Side-chain changes in a helical minibinder against a VapC45 PIN-like domain

The site considered here, on a VapC45 PIN-like domain-containing protein from Nocardiaceae, mixes two kinds of chemistry. Its helices present alanines, larger hydrophobic residues and histidines, while the adjoining loops offer charged side chains and backbone polar groups. A binder must cover the nonpolar surface without burying polar groups that have no partner. The structures and outcomes described below are plausible but untested predictions from a structural model.

The target sequence is: MKFFLDENLDQTLPKHLESIFTSKKREQPHEFIGVKNIDAKGVADVALFPLAAQARVNVFVTGDINQMKRPLERRACRDAGLHWLGVHLETKARGYHVLAGPAAALIHGLPFVLDRLEQSTQPQLFLLRKLERNFTQAFKLTEDL

The starting binder, of 65 residues, is: MSDREEFIRFLEVIIEIFEDLIAHYERLLEANRGNPEARERIRARIEFARESKAEIIELLEEVEQ

The binder meets the target with two helices. Each mutant is made from the current lead, initially the starting design, and compared with it.

Carrying Leu11Lys, the binder is predicted to interact with the target more weakly than the current lead does. Leu11, on the first helix, rests against target Ile20, and with lysine the model finds no reliable placement for the binder. A charged group is probably a poor partner for this hydrocarbon surface, and leucine stays.

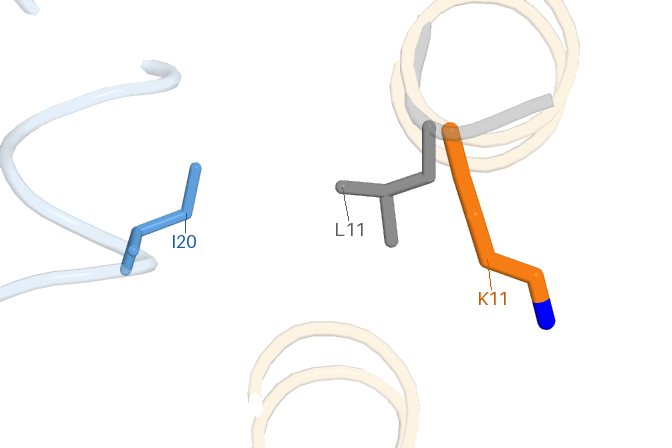
Leu11Lys beside target Ile20, with the old side chain in gray, the new one in orange and target residues in blue. The close-ups each come from a single predicted structure, whose polar contacts are dashed; the discussion ignores those that don't recur across predictions.

Leu21Phe is predicted to leave binding unchanged. Further along the first helix, Leu21 contacts target Leu131 and Glu132. The ring keeps Leu131 and exchanges Glu132 for Phe135, while binder Arg45 loses its own contact with Phe135. These exchanges may cancel, and the change is not kept.

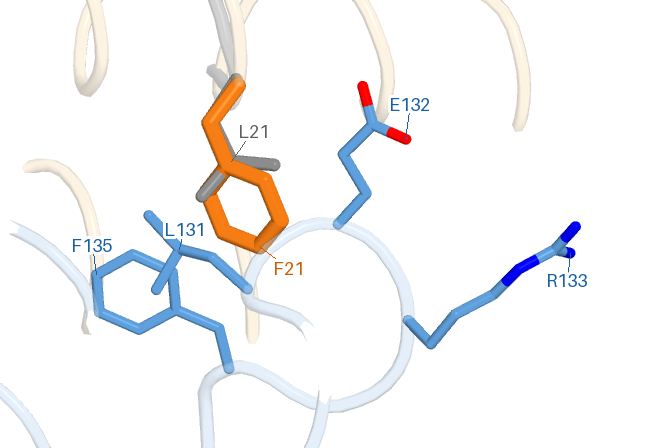
Leu21Phe with target Leu131, Glu132, Arg133 and Phe135.

Relative to the current lead, Phe7Leu is not expected to alter the association. Phe7, early in the first helix, covers target His16, Ser19 and Ile20, whereas leucine only grazes the first two. Elsewhere, binder Arg45 gains hydrogen bonds to target Asn134. The ring appears replaceable by another sizeable hydrophobic group, but without a gain it remains.

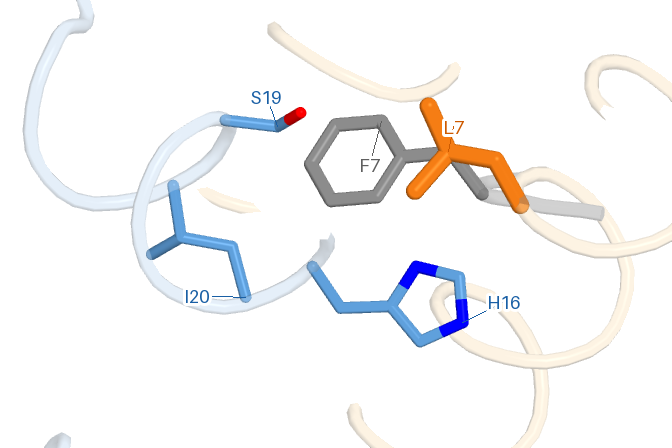
Phe7Leu with target His16, Ser19 and Ile20.

The Ile14Trp mutant shows a predicted loss of affinity. Ile14 lies midway along the first helix against target Ala100 and Ile107, and tryptophan leaves the binding geometry uncertain. The indole is probably too large for a position so close to the target helix, and it is discarded.

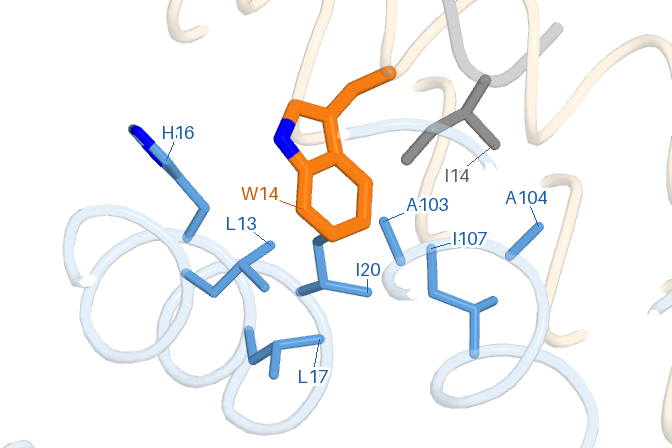
Ile14Trp among target residues including Ile20, Ala103, Ala104 and Ile107.

Phe7Thr seems, in the model, to hurt binding. No dependable complex emerges to show what replaces the ring's contacts with target His16, Ser19 and Ile20. Since leucine is tolerated here, threonine may be too short and polar to cover this patch, and its β-branching also suits a helix poorly. Phe7 is retained.

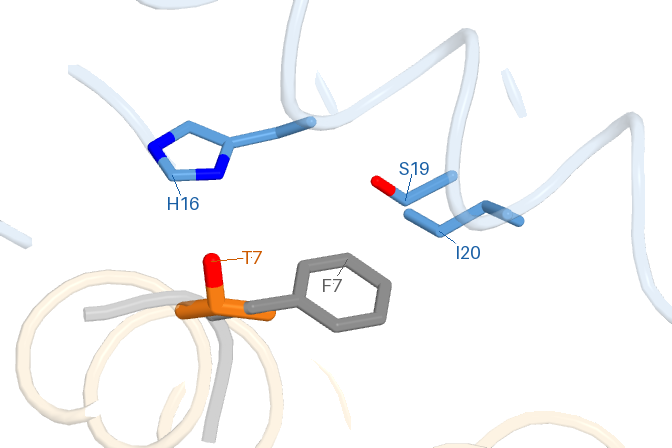
Phe7Thr with target His16, Ser19 and Ile20.

Against the current lead, Phe48Gly likely ties on binding. Phe48, on the second helix, touches target His108 and Phe112, while glycine makes no lasting contact. That the whole side chain can go suggests that the ring contributes little on balance. The lead is unchanged.

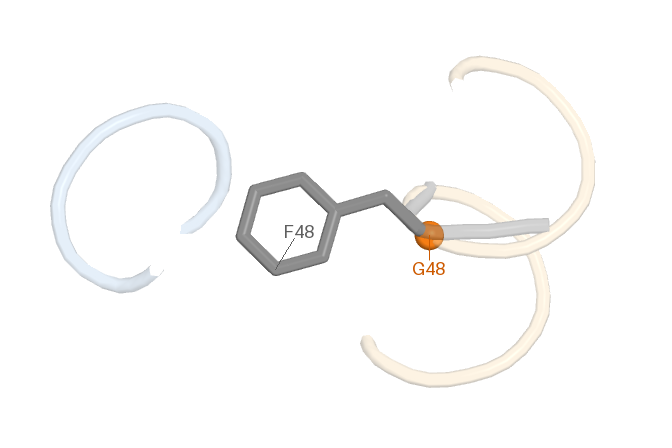
Phe48Gly, with the old binder laid onto the new pose and no target residue close enough to be drawn.

With Ile14Leu, the binder forms a far stronger predicted interaction than the current lead. Leucine keeps the contacts with target Ala100 and Ile107 and adds Ala103 and Ala104. Binder Arg45 gains hydrogen bonds to target Asn134, while binder Phe10 loses target Leu13. The two side chains are isomers, so shape is the likely explanation: branching one carbon further out seems to fit the shallow alanine surface better, and leucine also favors a helix. This mutant becomes the current lead.

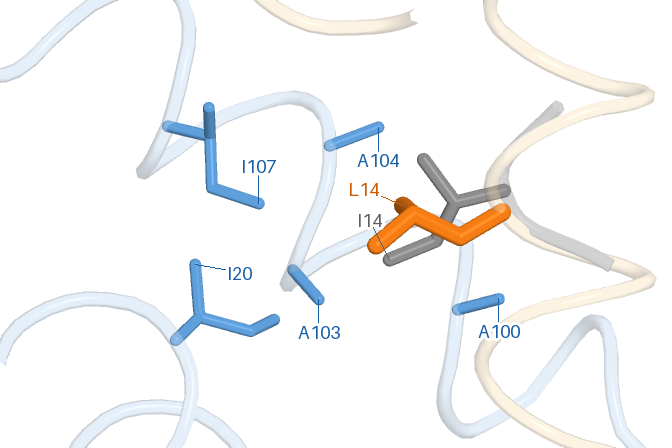
Ile14Leu with target Ile20, Ala100, Ala103, Ala104 and Ile107.

Leu14Tyr is predicted to weaken binding greatly. The fit against target Ala100, Ala103, Ala104 and Ile107 gives way to a complex that cannot be modelled with confidence. As with tryptophan, a rigid aromatic group probably exceeds the available space, so Leu14 stays.

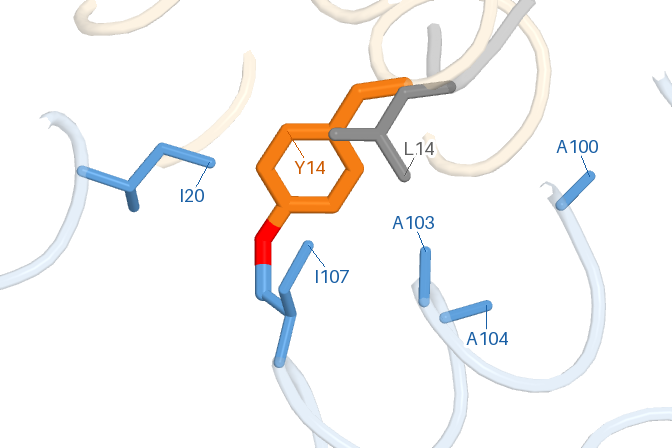
Leu14Tyr with target Ile20, Ala100, Ala103, Ala104 and Ile107.

Relative to the current lead, Arg45Leu sharply weakens the computed association. From the second helix, Arg45 lies against target Phe112 and hydrogen bonds to Asn134, including its backbone. Leucine touches Phe112 and Phe135 but cannot form such bonds, and binder Tyr25 also loses its bond to the backbone of target Leu131. In this background, the combined loss may loosen the hold on the loop. Arginine is kept.

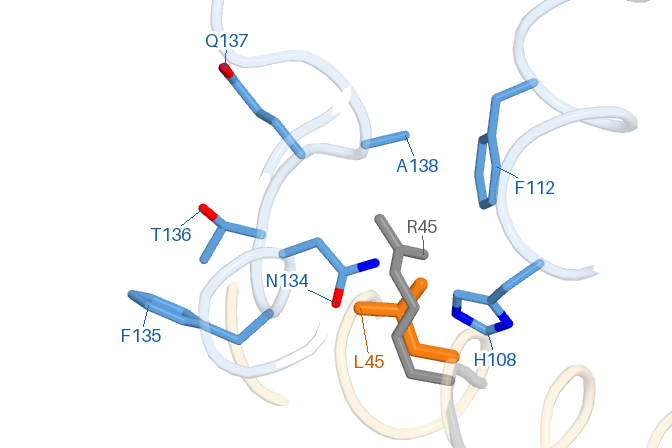
Arg45Leu with target His108, Phe112 and the stretch from Asn134 to Ala138.

Ala49Leu brings a predicted loss of affinity. Ala49, on the second helix, only brushes target His108, and leucine makes fuller contact with it. Binder Leu21 gains target Glu132, but binder Arg45 loses a hydrogen bond to Asn134. The added bulk may disturb neighboring interactions, and alanine remains.

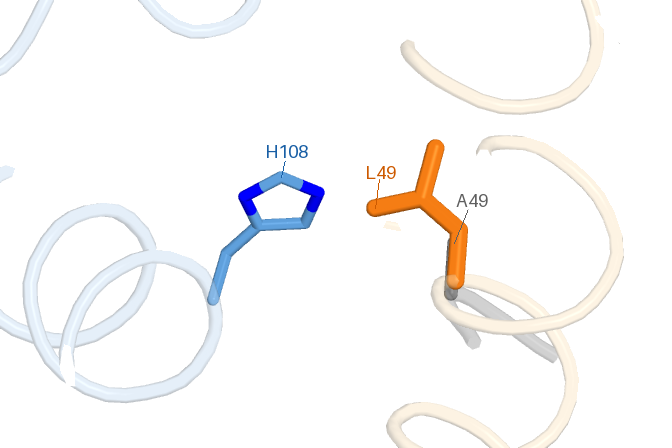
Ala49Leu beside target His108.

Phe18Leu appears to impair modelled binding. Phe18, a turn beyond Leu14, lies against target Ala104 and Ile107, whereas leucine makes only a glancing contact with His108. Binder Leu14 also loses target Ala103, Tyr25 loses target Phe135, and Arg45 gives up a hydrogen bond to target Asn134. The ring probably fills a space that helps seat the whole helix, and it is retained.

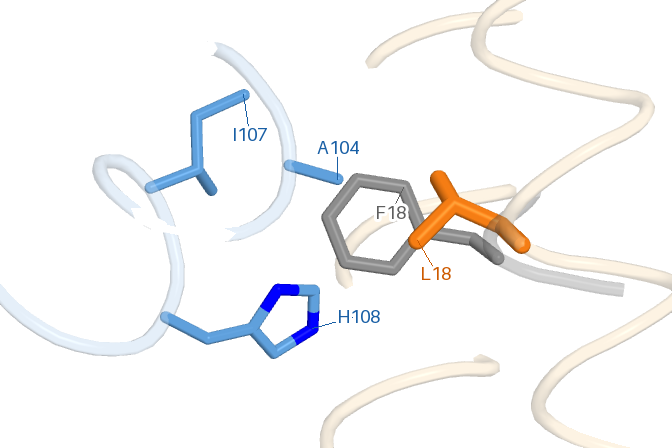
Phe18Leu with target Ala104, Ile107 and His108.

Against the current lead, Arg9Asp likely loses on binding. Both residues contact target Tyr96 from the first helix, so the contacts do not explain the result. A long cationic side chain may suit an aromatic face better than a short carboxylate does. Arg9 stays.

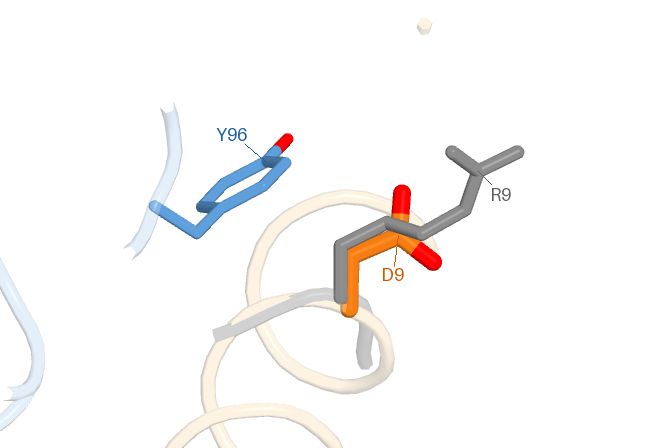
Arg9Asp beside target Tyr96.

Carrying Leu11His, the binder is expected to interact far more weakly than the current lead. Leucine's contact with target Ile20 is reduced to marginal ones with His16 and Ile20. Binder Asp3 loses its salt bridge to target Lys15, and binder Phe7 leaves His16 and Ser19, although Arg45 gains a bond to the backbone of target Gln137. Together with the lysine result, this suggests that a nonpolar residue here holds down the start of the helix. The change is rejected.

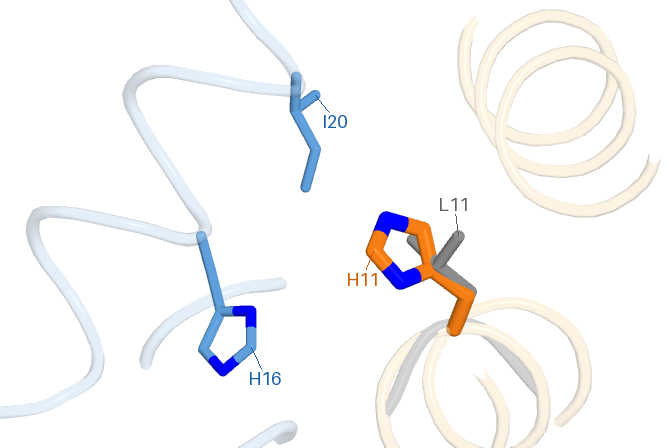
Leu11His with target His16 and Ile20.

Phe48Asn is predicted to strengthen binding. In the current lead, the ring rests on target His108 and Pro111. Asparagine stays against His108 and hydrogen bonds to it, including its backbone. A compact amide may thus make better use of this histidine than a ring that appeared dispensable. The change is carried forward alongside Leu14.

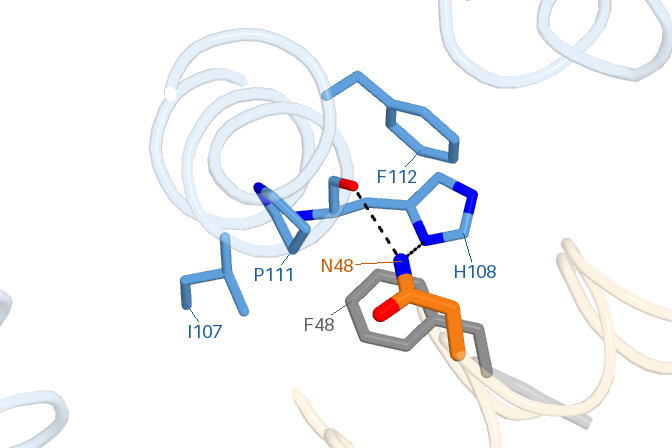
Phe48Asn with target Ile107, His108, Pro111 and Phe112.

Relative to this new lead, Asn48Leu strengthens the predicted association. Leucine gives up the hydrogen bonds but contacts both target His108 and Phe112. Binder Ser52 gains a hydrogen bond to target Arg26 and binder Glu55 a contact with target Lys25, while Arg45 leaves target His108. Since both asparagine and leucine improve on phenylalanine, moderate size may matter more than hydrogen bonding, with leucine adding nonpolar contact and helix stability. This mutant becomes the current lead.

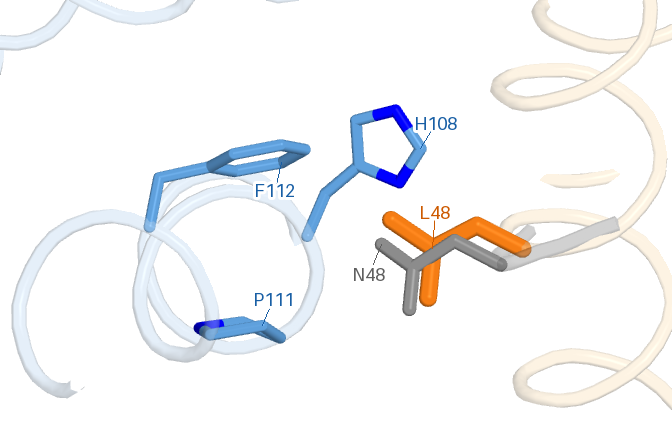
Asn48Leu with target His108, Pro111 and Phe112.

The Ala49Val mutant shows a computed drop in affinity. Valine, like alanine, only skims target His108. Binder Ile56 gains target Ile20, but Leu14 loses target Ala100, and binder Leu21 and Tyr25 lose their contact and hydrogen bond, respectively, with His108. As with leucine, extra volume here seems to unsettle the neighbors, so Ala49 stays.

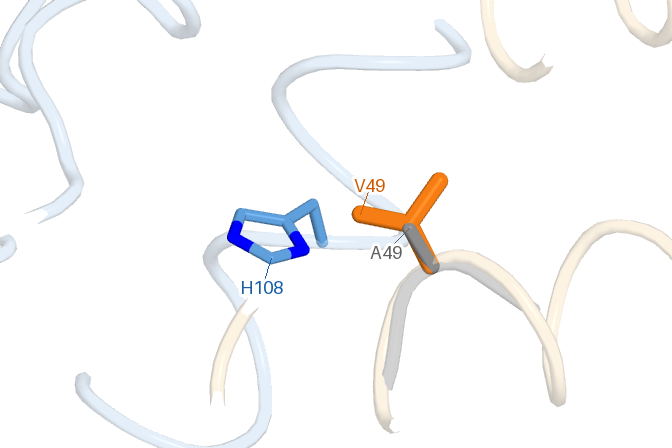
Ala49Val beside target His108.

Arg45Leu, now made with Leu48 present, seems not to matter for predicted binding. Leucine keeps target Phe112 but loses Phe135 and all interaction with Asn134. Binder Tyr25 and Ile42 lose target Asn134 and Phe135, respectively, and binder Glu58 loses its salt bridge to target Lys25. These losses do not explain a tie, but the contrast with the earlier result suggests that the value of Arg45 depends on its surroundings, perhaps on position 48. Arginine is retained.

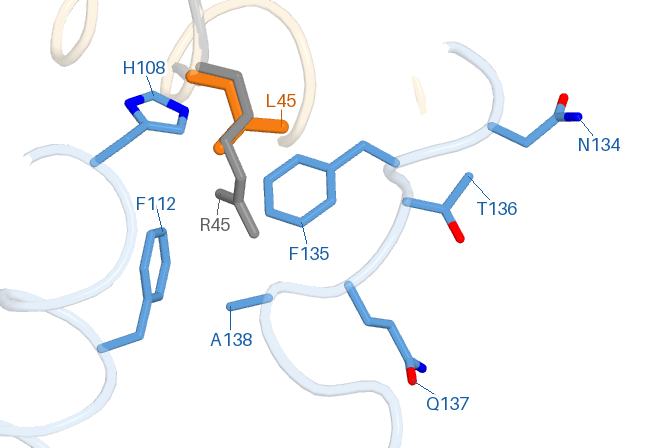
Arg45Leu in the Leu48 background, with target His108, Phe112 and the stretch from Asn134 to Ala138.

Against the current lead, Ile17Val likely binds about equally well. Ile17, on the first helix, contacts target His97 and Ala100, while the shorter valine lightly touches these along with Ala104 and Leu131. The extra carbon appears to contribute little, and the lead is unchanged.

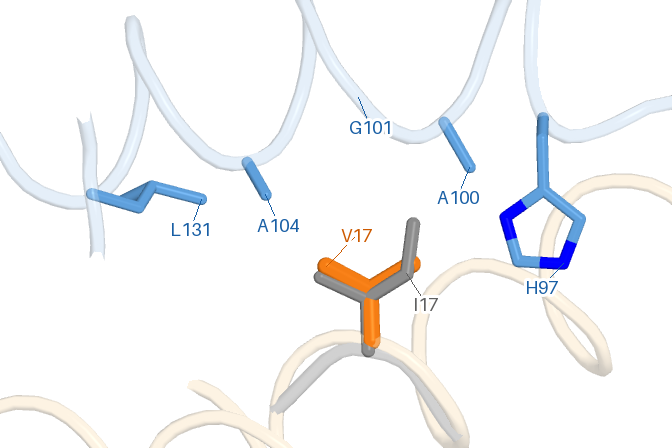
Ile17Val with target His97, Ala100, Gly101, Ala104 and Leu131.

Carrying Tyr25Arg, the binder forms a much weaker predicted interaction than the current lead. Tyr25, late in the first helix, hydrogen bonds to target His108 and the backbones of Leu131 and Asn134, and rests against Asn134 and Phe135. Arginine keeps much of this but loses the Leu131 bond and the packing against Asn134. Binder Leu21, Ser52 and Glu55 also lose interactions with target His108, Arg26 and Lys25, respectively, while Arg45 gains target Gln137. A flexible, charged side chain probably cannot organize this junction as the rigid phenol does, and tyrosine stays.

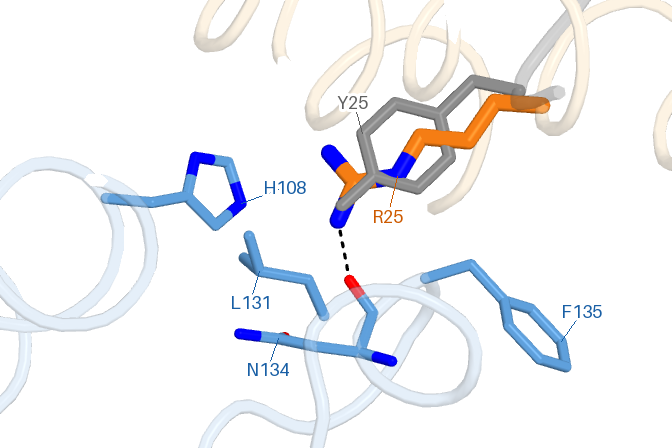
Tyr25Arg with target His108, Leu131, Asn134 and Phe135.

The best design overall carries Ile14Leu and Phe48Leu, the latter reached through asparagine. Its interface is modelled with confidence, and it is predicted to bind far better than the starting design.

Its sequence is: MSDREEFIRFLEVLIEIFEDLIAHYERLLEANRGNPEARERIRARIELARESKAEIIELLEEVEQ

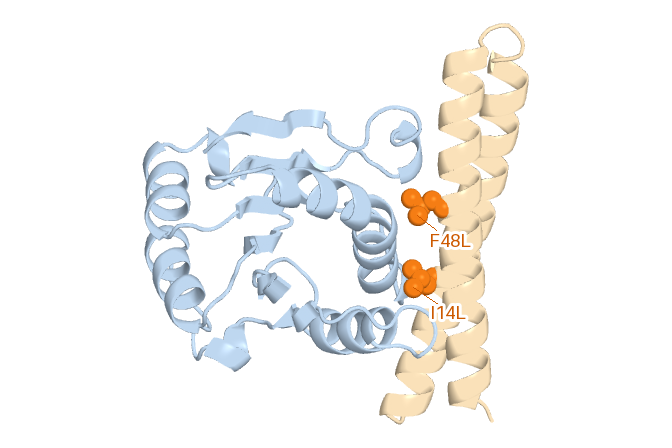
The final complex, with the target in pale blue, the binder in pale orange and the side chains that differ from the start as orange spheres.

For this target, the predictions favor a closely fitted hydrophobic face on the binder's first helix. Its center is leucine at position 14, against target Ala100, Ala103, Ala104 and Ile107, supported by phenylalanine at 18 and by leucine at 11 against target Ile20. Position 7 accepts phenylalanine or leucine, 17 isoleucine or valine, and 21 leucine or phenylalanine. Arginine is preferred to aspartate at 9, beside target Tyr96, and tyrosine at 25 links target His108 to the loop around Asn134.

On the second helix, the predictions favor a medium-sized residue at 48, best of all leucine against target His108 and Phe112, with a small alanine at 49. Arginine is the safer choice at 45, although its importance varies with context. The choices to avoid are large aromatics at 14, polar or charged residues at 11, threonine at 7, a trimmed side chain at 18, arginine at 25 and added bulk at 49.